A tryptophan on a β-strand is the most distinctive residue of this site: a broad aromatic surface beside valines, with several arginines and acidic residues elsewhere on the face. The target is a DUF1486-containing protein from Pirellulaceae, and the binder is an 80-residue minibinder. No measured affinity supports anything said here about binding; the structures and outcomes alike are computed.

Target sequence: MRWFEEVWNQRRTETIDEFLTEDSIAETDNGVLRGPDEFKQQVHAPMLDAFPDLHVDVEGTVTEDDSVVIRWIATGTHQGDGLGIKATGRPVQFRGVTWHRFKNDKLIGGGDYWSQDSLRRQLQDTRQ

Starting binder: SPADNLTPAEKAEIRADLRWMAARLKELAGEIADLEDLLENHPGEISKAEKAIAEFQLDNHREDYPGTQAEYDRAAALLQ

The tryptophan is the target's Trp99. In the starting model, the binder's helix 2 crosses the target's strands, with Ile53 against Val69, Trp99 and Tyr113, and Phe56 against Arg95, Gly96 and Val97. Lys48 and Ala49 make backbone hydrogen bonds to the target's Glu64. Farther along, the binder's Asp64 pairs with Arg121 and its Glu71 with Arg120. From helix 1, Trp20 lies on Arg120 and Arg24 pairs with Asp117.

Each round tests edits on the parent, the best design so far.

## Round 1

What happens when aspartate 17 to asparagine, on helix 1, is combined with arginine 74 to lysine, near the end of helix 2?

The pair scores level with the parent, which stays unchanged. Residue 17 has no steady target contact before or after. At 74, arginine only grazes the target's Asp125, and lysine only grazes Arg127. Both edits probably matter little because neither side chain has a firm contact to lose, and lysine keeps the positive charge at 74.

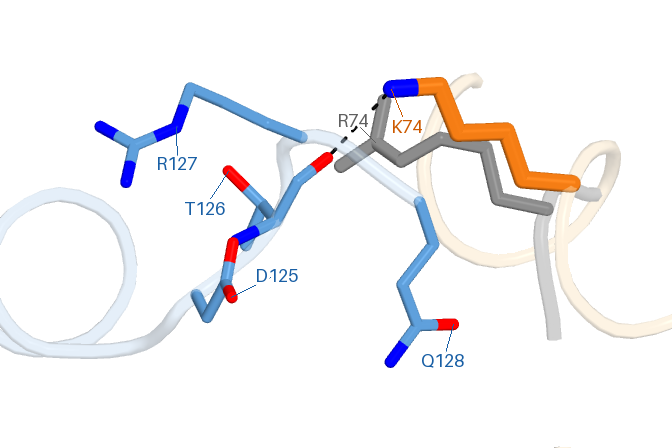
Close-up of arginine 74 to lysine, with the old side chain in gray, the new one in orange and the target's Asp125, Thr126, Arg127 and Gln128 in blue. The close-ups each come from a single predicted structure, whose polar contacts are dashed; the discussion ignores those that don't recur across predictions.

## Round 2

Two polar residues on helix 2 change: asparagine 60 to serine and threonine 68 to isoleucine. Does the parent gain or lose?

The double edit is superior by the score, so serine 60 and isoleucine 68 join the parent. Residue 60 remains a marginal contact, touching the target's Ser115 lightly. Residue 68 changes more: threonine grazed Arg121, while isoleucine rests against Asp117. The binder's Phe56 also gains contact with Trp114. Isoleucine's larger hydrophobic side chain may help by covering more surface, though the two edits were never separated.

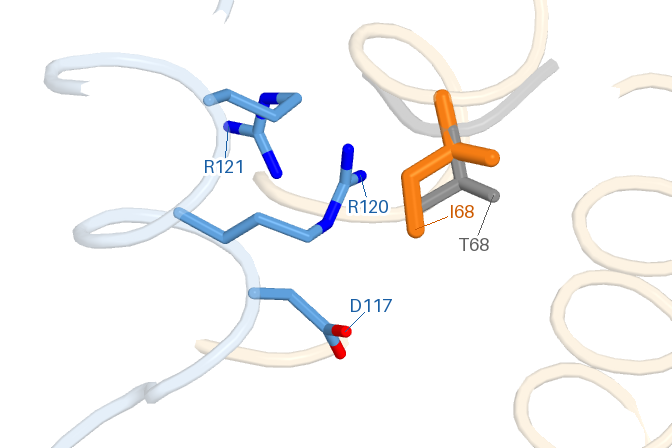
Close-up of threonine 68 to isoleucine, with the target's Asp117, Arg120 and Arg121.

## Round 3

Can helix 2 take lysine 48 to arginine together with phenylalanine 56 to tyrosine?

The edits are predicted to be harmless but bring no gain, and the parent is kept. Arginine 48 holds its place against the target's Val62 and Glu64, keeps the backbone hydrogen bond to Glu64, and adds a side-chain hydrogen bond to the backbone of Thr63. Tyrosine 56 keeps all of phenylalanine's neighbors and adds hydrogen bonds to the backbone of Arg95 and Ser115. Each swap preserves the character of the original, positive at 48 and aromatic at 56, which probably explains the tie. The extra hydrogen bonds earn no visible credit.

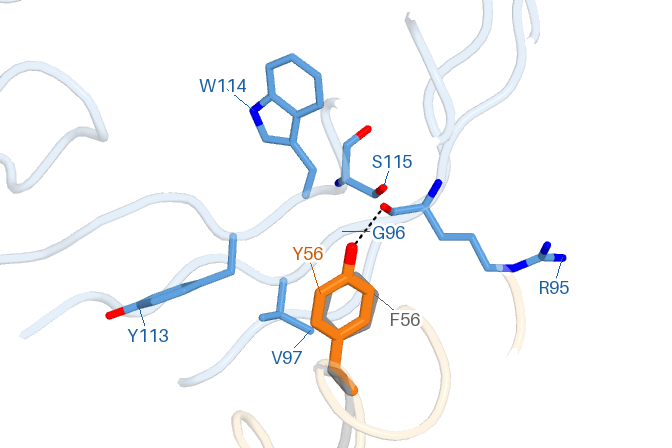
Close-up of phenylalanine 56 to tyrosine, with the target's Arg95, Gly96, Val97, Tyr113, Trp114 and Ser115.

## Round 4

Histidine 61 to lysine is a single edit on helix 2. What does it do?

Computed binding goes up, and lysine 61 enters the parent. Yet neither side chain has a steady target contact, so the local picture does not explain the gain. Changes appear elsewhere: the binder's Asp17 now forms a salt bridge with Arg127, and Glu71 lies against Asp125 despite their like charges, while Phe56 loses Tyr113. Whether these shifts cause the improvement is unclear.

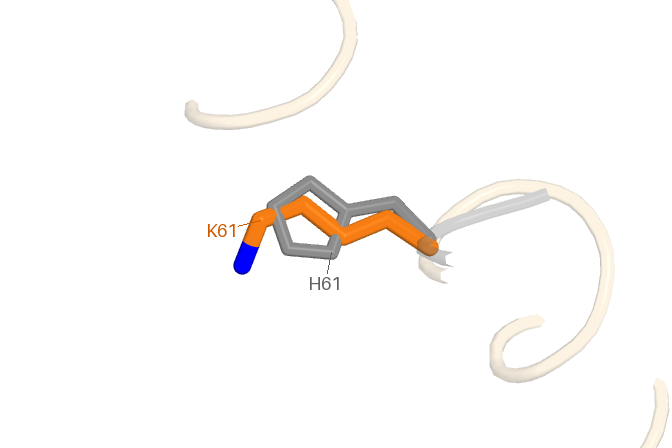
Close-up of histidine 61 to lysine, where no target residue is close enough to be drawn.

## Round 5

How does helix 2 fare with two tyrosines at once, aspartate 64 to tyrosine and glycine 67 to tyrosine?

The design scores far below the parent, and both edits are dropped. Aspartate 64 had a hydrogen bond to the target's Ser115 and a salt bridge with Arg121, although it also sat near the like-charged Asp117. Glycine 67 only brushed Arg121. Neither new tyrosine settles into a placement the model trusts, so their contacts cannot be read. A likely factor is that tyrosine lacks the negative charge that paired with Arg121, but the share due to residue 67 is unknown.

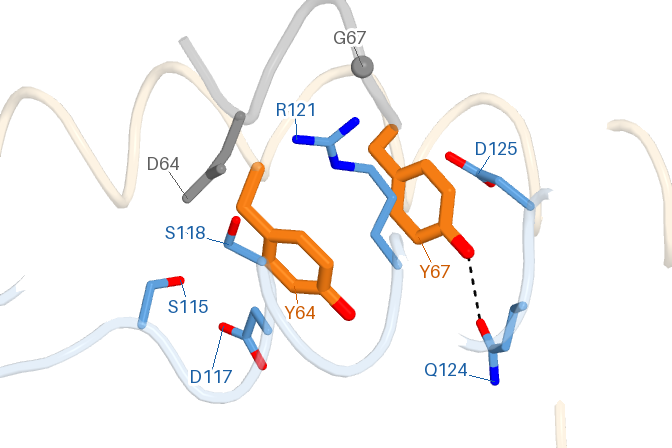
Close-up of aspartate 64 to tyrosine and glycine 67 to tyrosine, with the target's Ser115, Asp117, Ser118, Arg121, Gln124 and Asp125.

## Round 6

If large aromatics suit a site with an exposed tryptophan, what should alanine 49 to tryptophan and glutamine 57 to tryptophan do?

By the score they neither help nor hurt, and the parent stands. Tryptophan 49 keeps its backbone hydrogen bond to Glu64 and spreads over Glu64, Ser67, Val69 and Trp99. Tryptophan 57 covers Tyr113 and Trp114. Meanwhile, the binder's Glu50 loses Trp99, Ile53 loses Tyr113 and Phe56 loses Trp114, though Asp59 gains a salt bridge with Arg71. The new aromatic contact may simply be offset by what the neighbors give up.

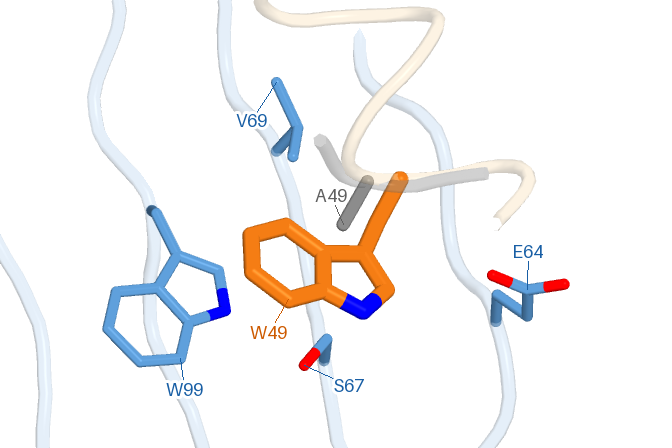
Close-up of alanine 49 to tryptophan, with the target's Glu64, Ser67, Val69 and Trp99.

## Round 7

Glutamate 71 to methionine, tested alone on helix 2, replaces a charge with a hydrophobic side chain. Which way does the prediction move?

Computed binding goes down, and glutamate 71 is retained. Methionine still lies against the target's Arg121 and Asp125 and avoids the like-charge proximity to Asp125, but it cannot keep glutamate's salt bridge with Arg120. The loss of that pairing is the plainest explanation. Other contacts fade too, including Asp17 with Arg127 and the backbone hydrogen bond from Ala49 to Glu64.

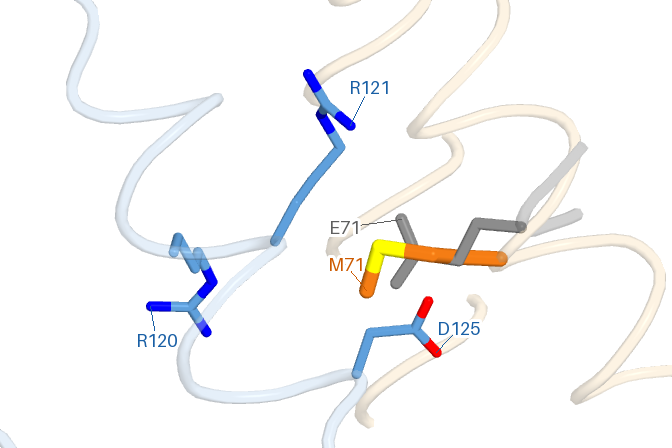
Close-up of glutamate 71 to methionine, with the target's Arg120, Arg121 and Asp125.

## Round 8

Serine 47 to asparagine, in the loop before helix 2, is paired with glycine 67 to glutamine. Are slightly larger polar groups welcome?

Not as a pair: the result is inferior by the score, and the parent keeps serine and glycine. Both new side chains actually touch more, asparagine 47 resting on the target's Glu64 and glutamine 67 on Arg121. But Asp17 loses its salt bridge with Arg127, and Ala49 and Glu50 both come away from Trp99. Added bulk may have disturbed the fit, and the contacts do not say which edit is responsible.

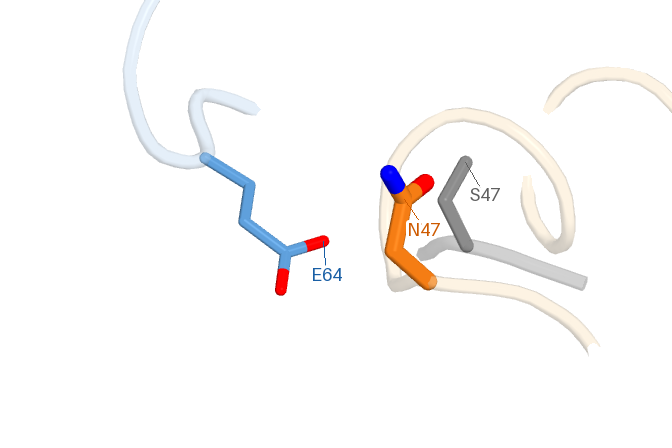
Close-up of serine 47 to asparagine, with the target's Glu64.

## Round 9

What if the loop residue becomes aromatic and its helix neighbor hydrophobic, with serine 47 to tyrosine and glutamate 50 to isoleucine?

This version scores below the parent, which is left as it was. Tyrosine 47 lies against the target's Glu64, and isoleucine 50 rests on Trp99 just as glutamate did. The notable loss is the backbone hydrogen bond from Ala49 to Glu64. Bulk at 47 may shift this end of the helix, but the pair cannot be untangled.

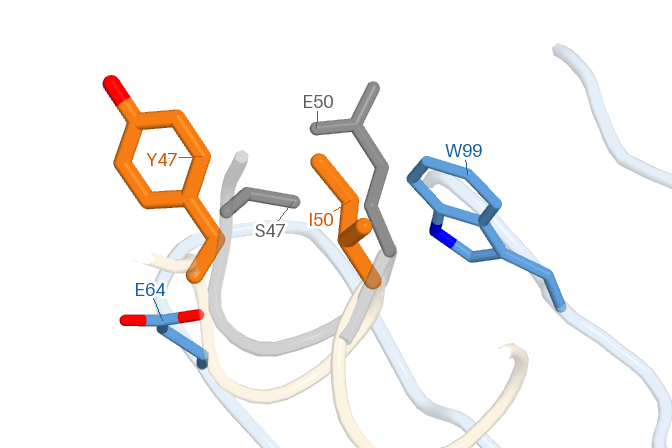
Close-up of serine 47 to tyrosine and glutamate 50 to isoleucine, with the target's Glu64 and Trp99.

## Round 10

Does charge matter at 64, or only polarity? Aspartate 64 to asparagine probes this, accompanied by alanine 75 to arginine, also on helix 2.

The combination is predicted to be harmful, so aspartate and alanine remain. Asparagine 64 keeps a hydrogen bond to Ser115, gains one to Arg121 and touches Asp117 and Ser118, but being neutral it cannot form the salt bridge with Arg121. Arginine 75 finds no steady contact. The binder also loses the salt bridges from Asp17 to Arg127 and from Glu71 to Arg120. Lost charge pairing is a reasonable inference, with arginine 75 as a possible contributor.

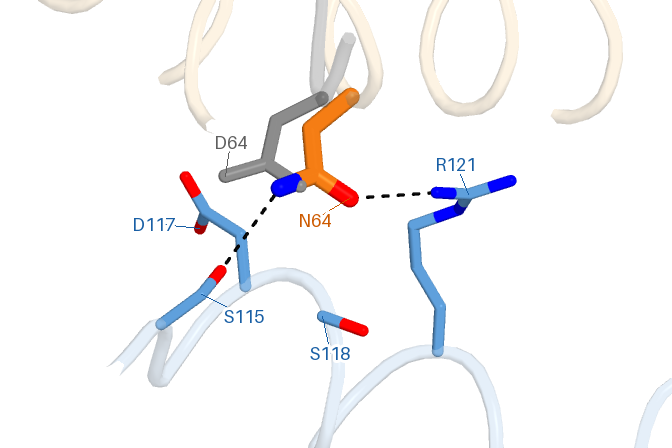
Close-up of aspartate 64 to asparagine, with the target's Ser115, Asp117, Ser118 and Arg121.

## Round 11

Two more positions on helix 2 change: glutamate 50 to glutamine and glutamine 57 to lysine. Where does the score go?

It rises above the parent's, and both edits are carried forward. Glutamine 50 loses its steady contact with Trp99, whereas lysine 57 now lies against Tyr113, which glutamine only grazed. Several neighboring contacts thin out, among them Phe56 with Trp114. Lysine's longer side chain may help by reaching Tyr113, but the edits arrived together and the credit stays shared.

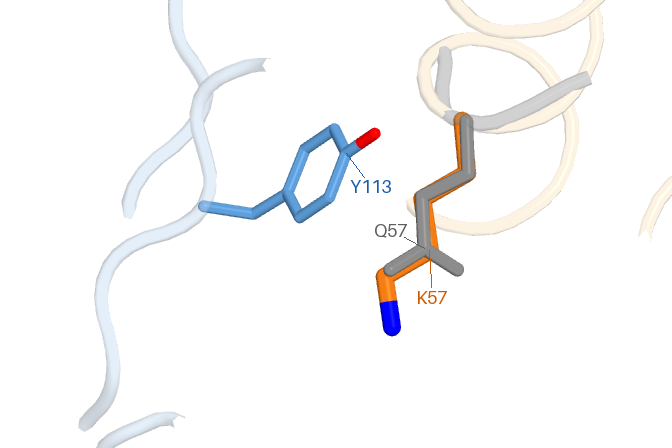
Close-up of glutamine 57 to lysine, with the target's Tyr113.

## Round 12

Suppose lysine 57 to glutamine restores the earlier residue, while proline 66 to valine changes a position farther along helix 2. Is anything lost?

Yes, computed binding goes down, and the parent keeps lysine and proline. Glutamine 57 returns to a faint touch on Tyr113, and residue 66 has no steady target contact in either form. Phe56 regains Trp114, but Asp17 loses Arg127 and Glu71 moves off Asp125. The weaker reach of glutamine fits the drop, though the valine may also contribute.

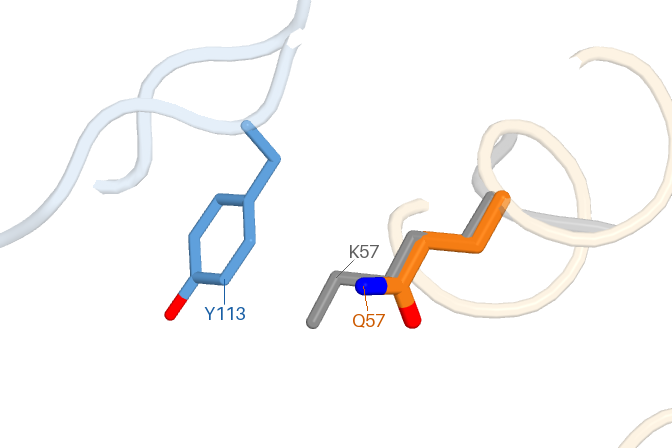
Close-up of lysine 57 to glutamine, with the target's Tyr113.

## Round 13

Isoleucine 53 to leucine is a subtle change in shape; lysine 57 to proline is a drastic one. How do they fare together on helix 2?

They are inferior by the score, and neither is adopted. The contacts barely register a difference: leucine 53 still meets Val69, Val97 and Trp99, and proline 57 still meets Tyr113. Since proline commonly disturbs helices, it is a plausible culprit, but the contacts do not prove it.

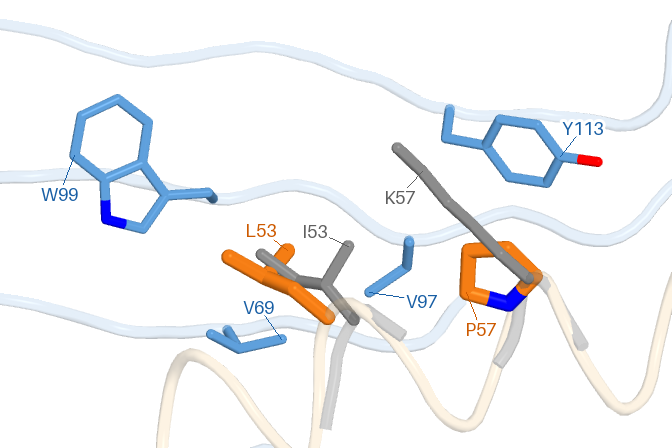
Close-up of isoleucine 53 to leucine and lysine 57 to proline, with the target's Val69, Val97, Trp99 and Tyr113.

## Round 14

Can helix 2 accept serine 60 to glutamine and glycine 67 to alanine?

It can, with no real change in score, so the parent holds. Glutamine 60 rests on Tyr113 and alanine 67 on Arg121, both firmer contacts than before. Against that, Glu71 moves off Asp125 and Arg74 loses its salt bridge with the same residue. Small gains and losses may cancel.

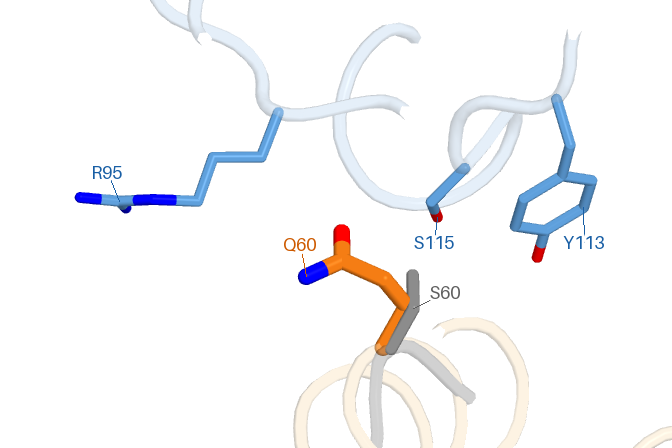
Close-up of serine 60 to glutamine, with the target's Arg95, Tyr113 and Ser115.

## Round 15

Lysine 61 to glutamine is tested alone. Does this position need its charge?

The edit is predicted to be harmful, and lysine stays. Both side chains merely graze Tyr113, so contacts again fail to explain the outcome. Lysine's positive charge might act at longer range, but that is only a guess.

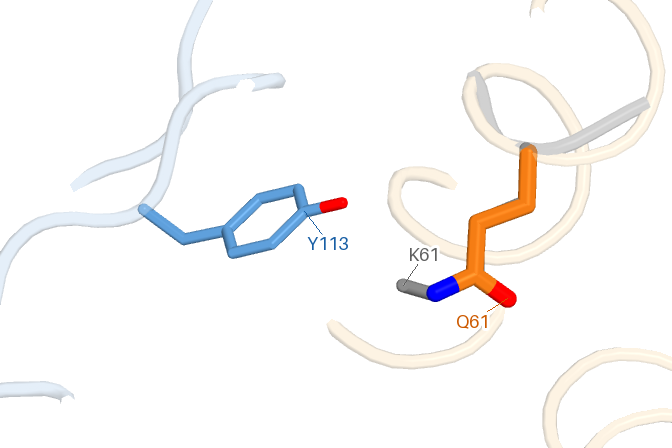
Close-up of lysine 61 to glutamine, with the target's Tyr113.

## Round 16

Finally, two positive charges enter helix 2: alanine 52 to arginine and glutamate 71 to lysine. Do they find partners?

One does, yet the design scores far below the parent and both edits are rejected. Arginine 52 forms a salt bridge with Glu64 and touches Val62 and Val69. Lysine 71 touches Asp125 but gives up the salt bridge with Arg120, whose charge it now shares. Lys48 also loses its backbone hydrogen bond to Glu64, and Ile53 loses Val69. Crowding at 52 and the wrong charge at 71 are both plausible causes.

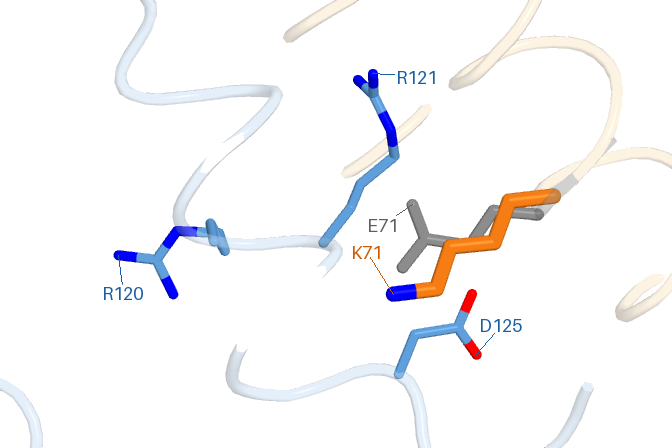
Close-up of glutamate 71 to lysine, with the target's Arg120, Arg121 and Asp125.

## What this target wants

The best design is the parent from round 11, carrying serine 60, isoleucine 68, lysine 61, glutamine 50 and lysine 57. It scores far above the start.

Final binder: SPADNLTPAEKAEIRADLRWMAARLKELAGEIADLEDLLENHPGEISKAQKAIAEFKLDSKREDYPGIQAEYDRAAALLQ

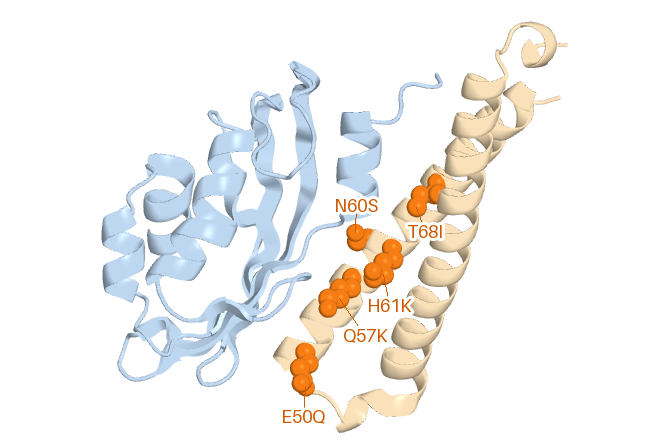
The whole final complex, with the target in pale blue, the binder in pale orange and the side chains that differ from the start as orange spheres.

The predictions favor a helix that lays hydrophobic side chains across the strands and places acids opposite the arginines. Isoleucine at 53 covers Val69, Val97 and Trp99, and an aromatic at 56 covers the strand around Gly96; phenylalanine and tyrosine score alike there. A positive residue at 48 sits well by Glu64, while small alanine at 52 leaves its neighbors undisturbed.

Glutamate at 71 has the clearest support, because methionine alone lowers the score. Aspartate at 64 is favored too, though its replacements always came with another edit. Lysine at 61 is supported by two single edits, for reasons the contacts do not show. Lysine at 57 and isoleucine at 68 look useful, with credit shared.

The predictions advise against losing the acids that face Arg120 and Arg121, and suggest caution with bulk at 47 and 67, where alanine at 67 is tolerated. More contact is not a reliable guide: several edits touched more of the target and still scored no better.